The binder covered a mostly helical face of the anti-sigma B factor antagonist from Verrucomicrobiota, where exposed hydrophobic side chains lay beside charged ones and an arginine-bearing loop. It was an antibody Fv, with heavy (HC) and light (LC) chains each numbered sequentially.

Target: MHTEATGDTLRVSGITELTAGSARDVKDEIRSRLENHVIHIDFDASALSFLDSSGLGTLISLQKLAAERQGHFRLLAPTPPAMQVLELTRLHRVFEIVP

Starting design: VH: QVQLPESGPRLVKPSETLSLTCSVSGEGSVSSIGFLTWIRQHPGKGLEWIGNIPDPDLTNYSPSLKTRLTISIDTSKNQFYLRLNSATAADTAVYYCARDGKQPLSGGKYIYVMAVWGQGTTVTVSS VL: DIVMTQSPLSLPVTPGEPASISCRSSQSLVGSLGLTFLDWYLQKPGQSPQLLIYLVSNRASGVPDRFSGSGSGTYFTLKISRVEAEDVGVYYCMQGLHAQDTFGQGTKVEIK

The two are predicted to dock like this:
């Protein structure tokens, strides 16, 4: 997992799996990297190949975290497998998705 | 079997709060995020979406009701709540709770659709 | 902001004859992976709504094969090949692609 803060935005990338075995650790690492001036989260999902209900919960928690700071959460370039999970659960409409 | 009985006062005075509880039992969606939805139906009219809760921390409300509406869930009691403040006669309706259920697709996949509905409860707002 | 429009709003039928209900959406219901998020519900007299068809053409469990759905993009059709007395009620289309679930106005099917 890679994180890069640019201004008030934290970009997160290099996550291949967001599942029961990884979702909590990913969430906790991102939370630890949110400095006070950072209000936006850009989650680069271009490497995300495995996503389950735990991973979906993490994405929602990150969205809430950004919203509490008056910022946005964006899901960037989700893979076809990740989009399938989102559409089959109808959660695709919950997120701001940037192709 | 999943059952979604709705309960709450059937008669509400104008300006008071309309409060309903939906008890969620049986097997639900595989996702911990599962959508629970409130829908109402005015006498002789069609179905109106009120709001949903995809996650305990995330609620979505109908724009026309959002200033008066609170939807919440208590996962320890498996209860799903509706509160509508400042009730008027225009809020008289049958109120349904609904939840997503798995429906099969080809290739062993599933999709979640709003497949499980409560029996509905009639709320009258009247002096 | 999506509008779902059904036609007709009232459909008197004779048992044994076919029936057809249309539903039009103001926006495409096709998701990024080609799934089309259009569902049909039936509300029989005195009952809560029940799922009839999901994703345009898939029958829910226990739904007889006389019910079929079709359509694409913004225009959809529910057909009953031979109407039975138990098919009376109000039929609703619903979109599930965009932000909030949106129902059509309903089509009341009744025996004439």

All structures and binding effects here are model predictions, and experiments might show otherwise. Each trial was compared with the working design, the best so far. Binder residues carry HC or LC, and all others belong to the target.

## Trial 1: LC D39N

LC D39, in CDR-L1, formed a salt bridge with target R90. Asparagine was predicted to bind far worse, and the complex had no reliable pose. The amide is similar in size but neutral, so R90 probably needed the negative charge.

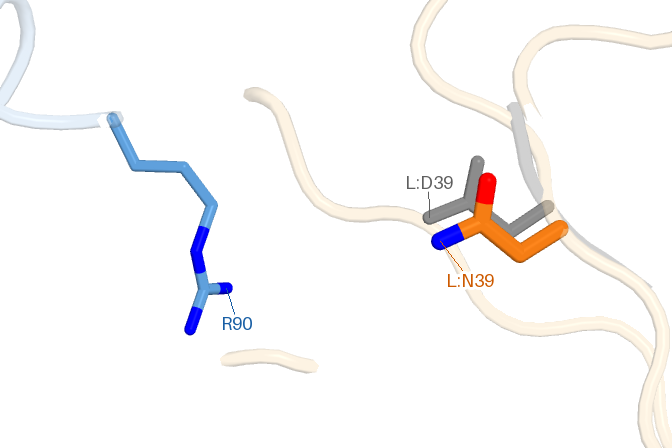
LC D39N beside target R90, with the old side chain gray, the new one orange and target residues blue. Only one of the repeated predictions is pictured each time, with dashes for its possible hydrogen bonds; only those that persist from model to model count as bonds in the text.

## Trial 2: HC P54F

HC P54, in CDR-H2, rested against target V94. With phenylalanine, the modelled interaction got weaker. The binder could not be placed with confidence, which left the cause unclear.

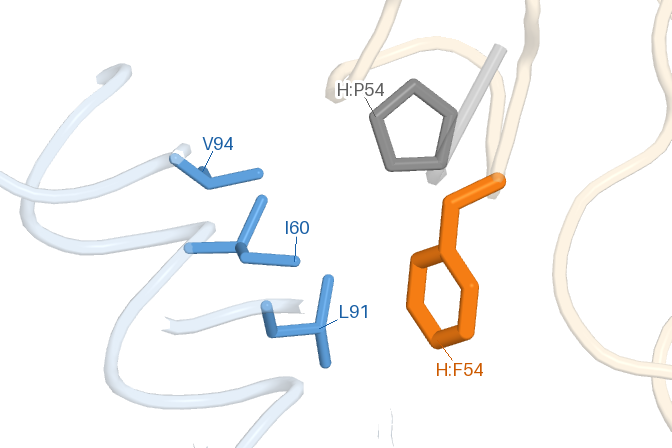
HC P54F laid onto the earlier design's pose, with target I60, L91 and V94.

## Trial 3: HC P54M

Methionine next replaced the same proline beside V94. It too was predicted to bind worse, again without a dependable pose. A flexible hydrophobic chain did not appear to substitute for proline in this design.

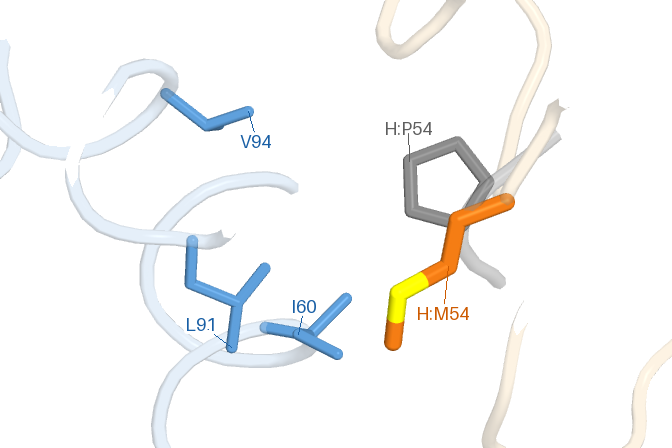
HC P54M with target I60, L91 and V94.

## Trial 4: HC P104G

HC P104, in CDR-H3, had no lasting contact with the target. Glycine was predicted to be tolerated, with no real gain, and the proline stayed. The glycine made no persistent contact either, suggesting that this position contributed little.

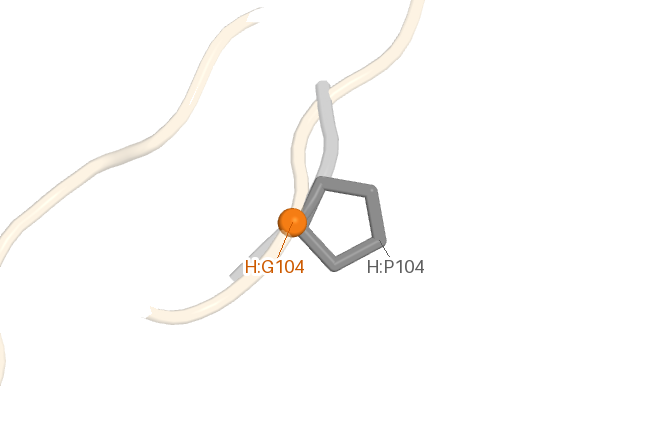
HC P104G, with no target residue close enough to draw.

## Trial 5: HC I33K

HC I33, in CDR-H1, lay against target L56. The predicted effect of lysine was neutral, and isoleucine was retained. The lysine found no steady partner, so the lost hydrophobic contact was probably dispensable.

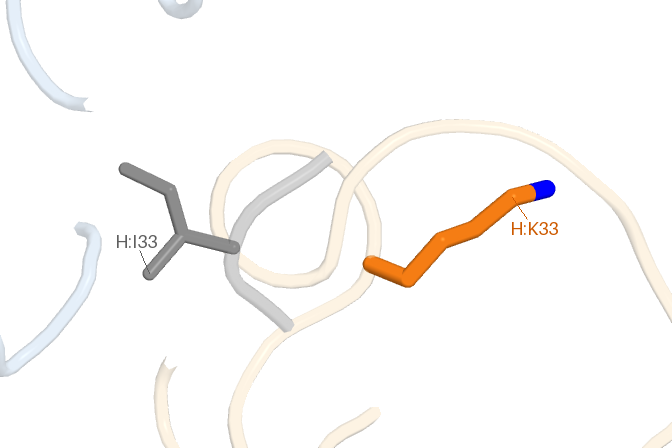
HC I33K, with the old binder laid onto the new pose and no target residue close enough to draw.

## Trial 6: LC L35I

LC L35, in CDR-L1, only grazed target E87 and L88. Isoleucine left the modelled interaction about the same and was not adopted. It brushed the same residues, as might be expected from an equally hydrophobic isomer.

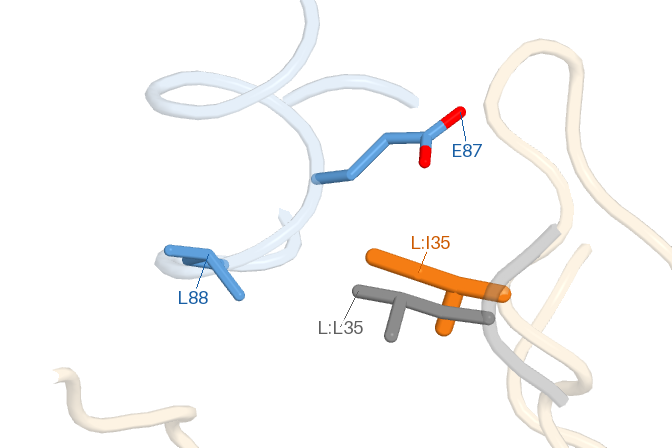
LC L35I with target E87 and L88.

## Trial 7: LC F37T

The ring of LC F37, in CDR-L1, lay against target E87, R90 and H92. Threonine was predicted to be damaging. It made no steady contact, and R90 switched its salt bridge from LC D39 to HC D100, while LC L33 shifted from P80 to E87. The ring probably helped organize this polar patch.

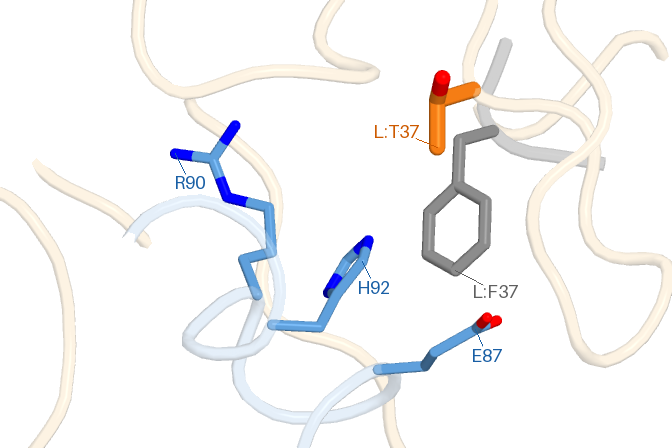
LC F37T with target E87, R90 and H92.

## Trial 8: LC G31S

LC G31, in CDR-L1, made only glancing contact with target E87. Serine was predicted to bind better and entered the working design. It hydrogen-bonded to E87, and LC L33 gained contact with that residue, although LC S32 lost its backbone bond to it. A small hydroxyl donor likely suited the carboxylate.

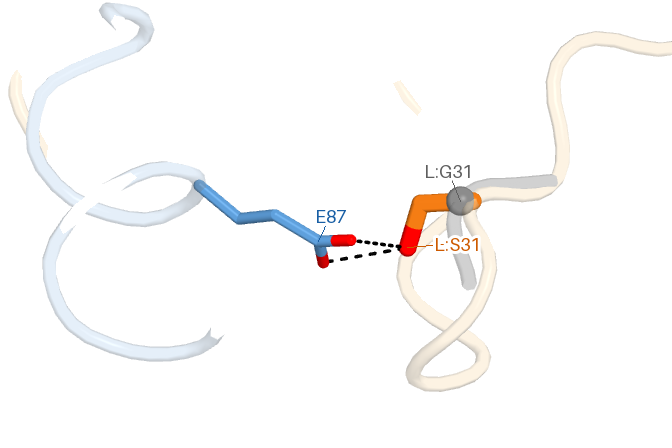
LC G31S with target E87.

## Trial 9: HC P54F

Phenylalanine again replaced the proline next to V94, now with LC S31 present. The predicted effect was positive, and the mutation was carried forward. The ring settled against target I60 and L91, plausibly burying more hydrophobic surface. Only the serine on the other chain distinguished this from trial 2. It may have steadied the pose, but the contacts did not explain the reversal.

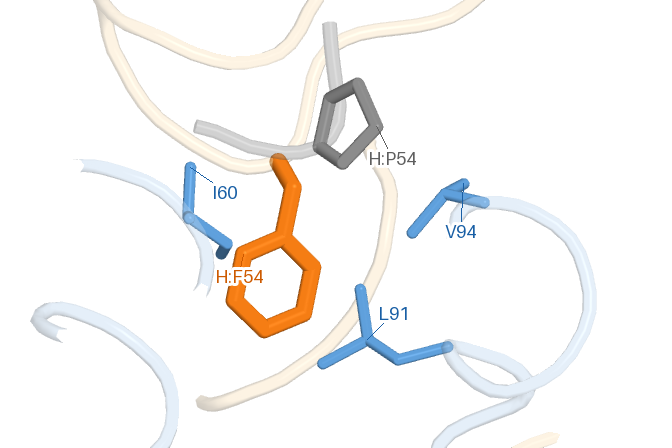
HC P54F with target I60, L91 and V94.

## Trial 10: HC Y112Q

HC Y112, in CDR-H3, touched target T89, and its backbone hydrogen-bonded to R90 and to the backbone of L88. With glutamine, the modelled interaction got much weaker, and no trustworthy pose emerged. Glutamine could in principle make the same backbone bonds, so its polar side chain may have fitted poorly here.

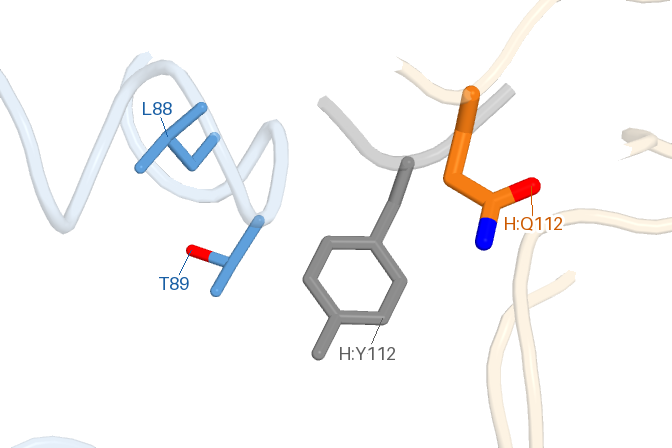
HC Y112Q with target L88 and T89.

## Trial 11: LC H98R

LC H98, in CDR-L3, had begun with a backbone hydrogen bond to target R93 but by now only skimmed it. Arginine was predicted to be highly damaging, and the binder's placement became uncertain. Repulsion from R93 was a plausible cause.

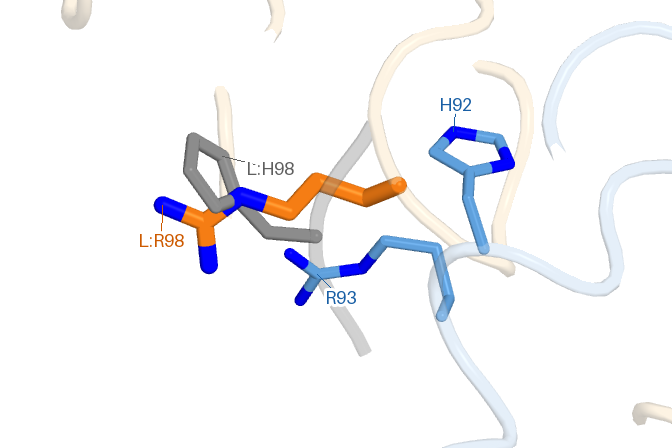
LC H98R with target H92 and R93.

## Trial 12: LC F37L

Leucine replaced the ring that lay against E87, R90 and H92. It was predicted to bind far worse. It scarcely reached H92, and new backbone bonds from LC S32 and LC L33 to E87 did not compensate. Together with the threonine result, this suggested a need for a broad aromatic face, beyond hydrophobicity alone.

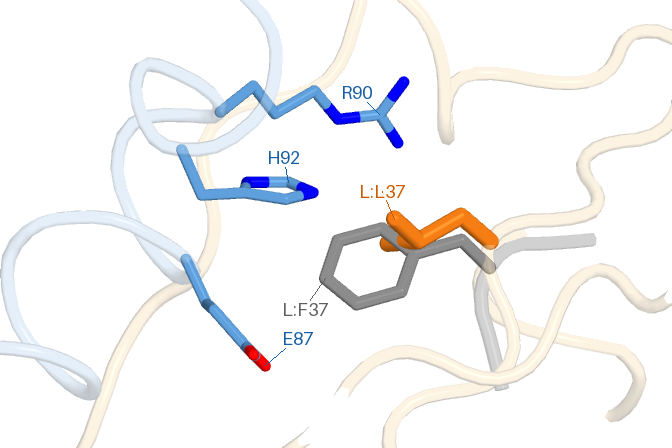
LC F37L with target E87, R90 and H92.

## Trial 13: HC Y112A

Alanine replaced the tyrosine that touched T89 and bonded through its backbone to L88 and R90. The mutation was predicted to be advantageous and joined the working design. All those contacts survived, and HC K109 gained contact with L88. The backbone apparently did the work, and a small nonpolar side chain may have fitted more easily than tyrosine or glutamine.

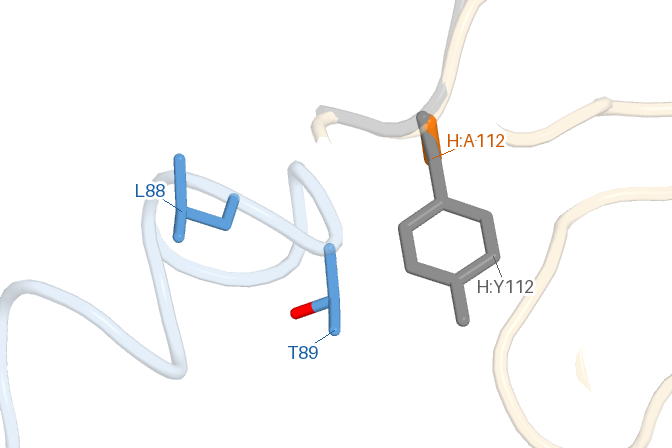
HC Y112A with target L88 and T89.

## Trial 14: LC L97M

In the working design, LC L97 of CDR-L3 held target H92 only through a backbone hydrogen bond. With methionine, the modelled interaction got stronger, and the mutation was kept. The bond remained and the residue now also lay against H92, though HC K109 lost its contact with L88. The unbranched chain probably adapted better to the histidine ring.

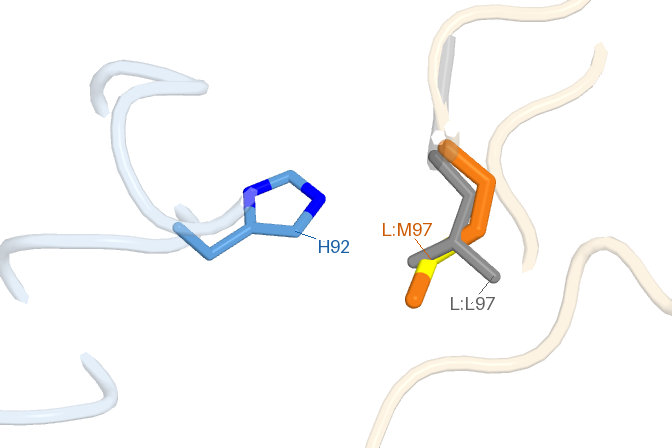
LC L97M with target H92.

## Trial 15: LC S32P

LC S32, in CDR-L1, hydrogen-bonded to target E87. Proline was predicted to bind about equally well, so serine stayed. The proline gave up that bond and leaned on M83 instead, and the two changes may have cancelled out.

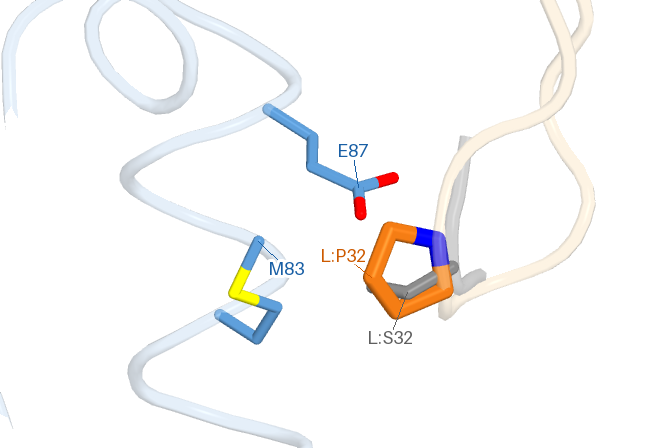
LC S32P with target M83 and E87.

## Trial 16: HC A112P

HC A112 touched T89 and made backbone bonds to L88 and R90. The predicted effect of proline was negative. It kept the T89 contact and the R90 bond and also pressed against R90, but the L88 bond disappeared, probably because proline has no backbone NH. LC S32 gained a backbone bond to E87, while HC I33, HC F35 and HC D55 lost contact with S53, R90 and I60, respectively.

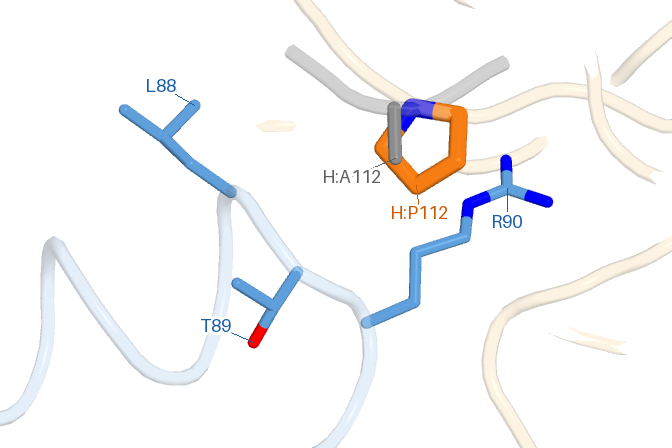
HC A112P with target L88, T89 and R90.

## Trial 17: LC L35N

Asparagine replaced the leucine that lightly touched E87 and L88. It was predicted to bind far worse, with no convincing pose. Such faint contacts did not explain the loss. Since isoleucine had been tolerated, a hydrophobic side chain may have supported the shape of CDR-L1.

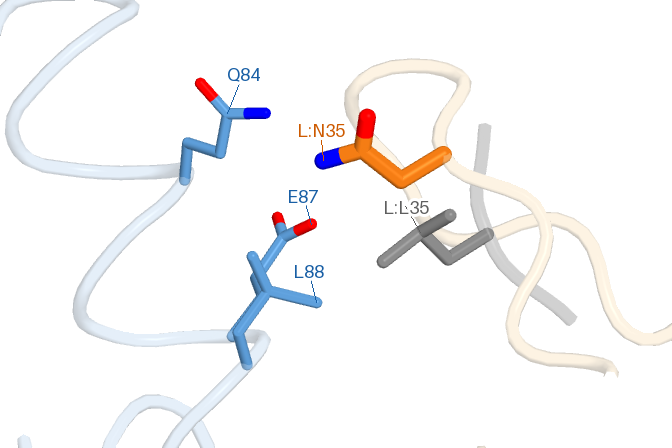
LC L35N with target Q84, E87 and L88.

## The resulting design

The best design carried LC G31S + HC P54F + HC Y112A + LC L97M. It was predicted to bind far better than the start, with a confidently modelled interface.

Final design: VH: QVQLPESGPRLVKPSETLSLTCSVSGEGSVSSIGFLTWIRQHPGKGLEWIGNIFDPDLTNYSPSLKTRLTISIDTSKNQFYLRLNSATAADTAVYYCARDGKQPLSGGKYIAVMAVWGQGTTVTVSS VL: DIVMTQSPLSLPVTPGEPASISCRSSQSLVSSLGLTFLDWYLQKPGQSPQLLIYLVSNRASGVPDRFSGSGSGTYFTLKISRVEAEDVGVYYCMQGMHAQDTFGQGTKVEIK

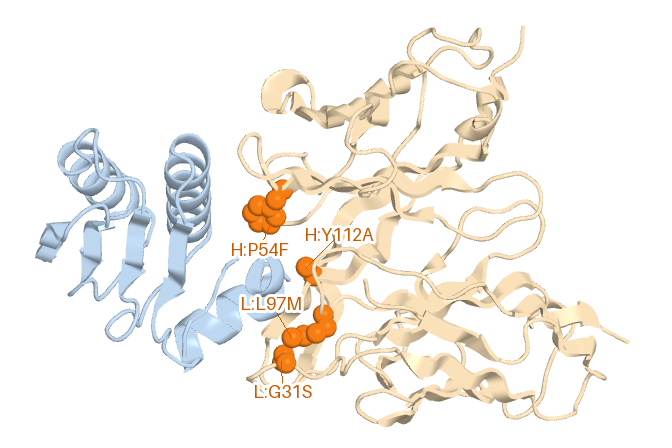
The whole final complex, with the target pale blue, the binder pale orange and side chains that differ from the start as orange spheres.

## What this target wants

The predictions favored a firm hold on target E87 through H92. That meant a carboxylate at LC 39 for R90, an aromatic ring at LC 37 across E87, R90 and H92, and a small hydroxyl at LC 31 for E87. HC 112 did best as alanine, with its backbone free to bond to L88 and R90, and methionine at LC 97 suited H92.

At the hydrophobic patch of I60, L91 and V94, phenylalanine at HC 54 was favored, but only with LC S31 present. HC F35 and HC L58 also covered this patch, and salt bridges joined HC D57 to K64 and LC D101 to R93, though none of those binder positions was varied.

The predictions argued against neutralizing LC D39, shrinking LC F37, or placing glutamine or proline at HC 112. Methionine at HC 54 was disfavored in the starting design. Light contact did not make a position safe to change: LC 98 should avoid arginine beside R93, and LC 35 is best kept hydrophobic.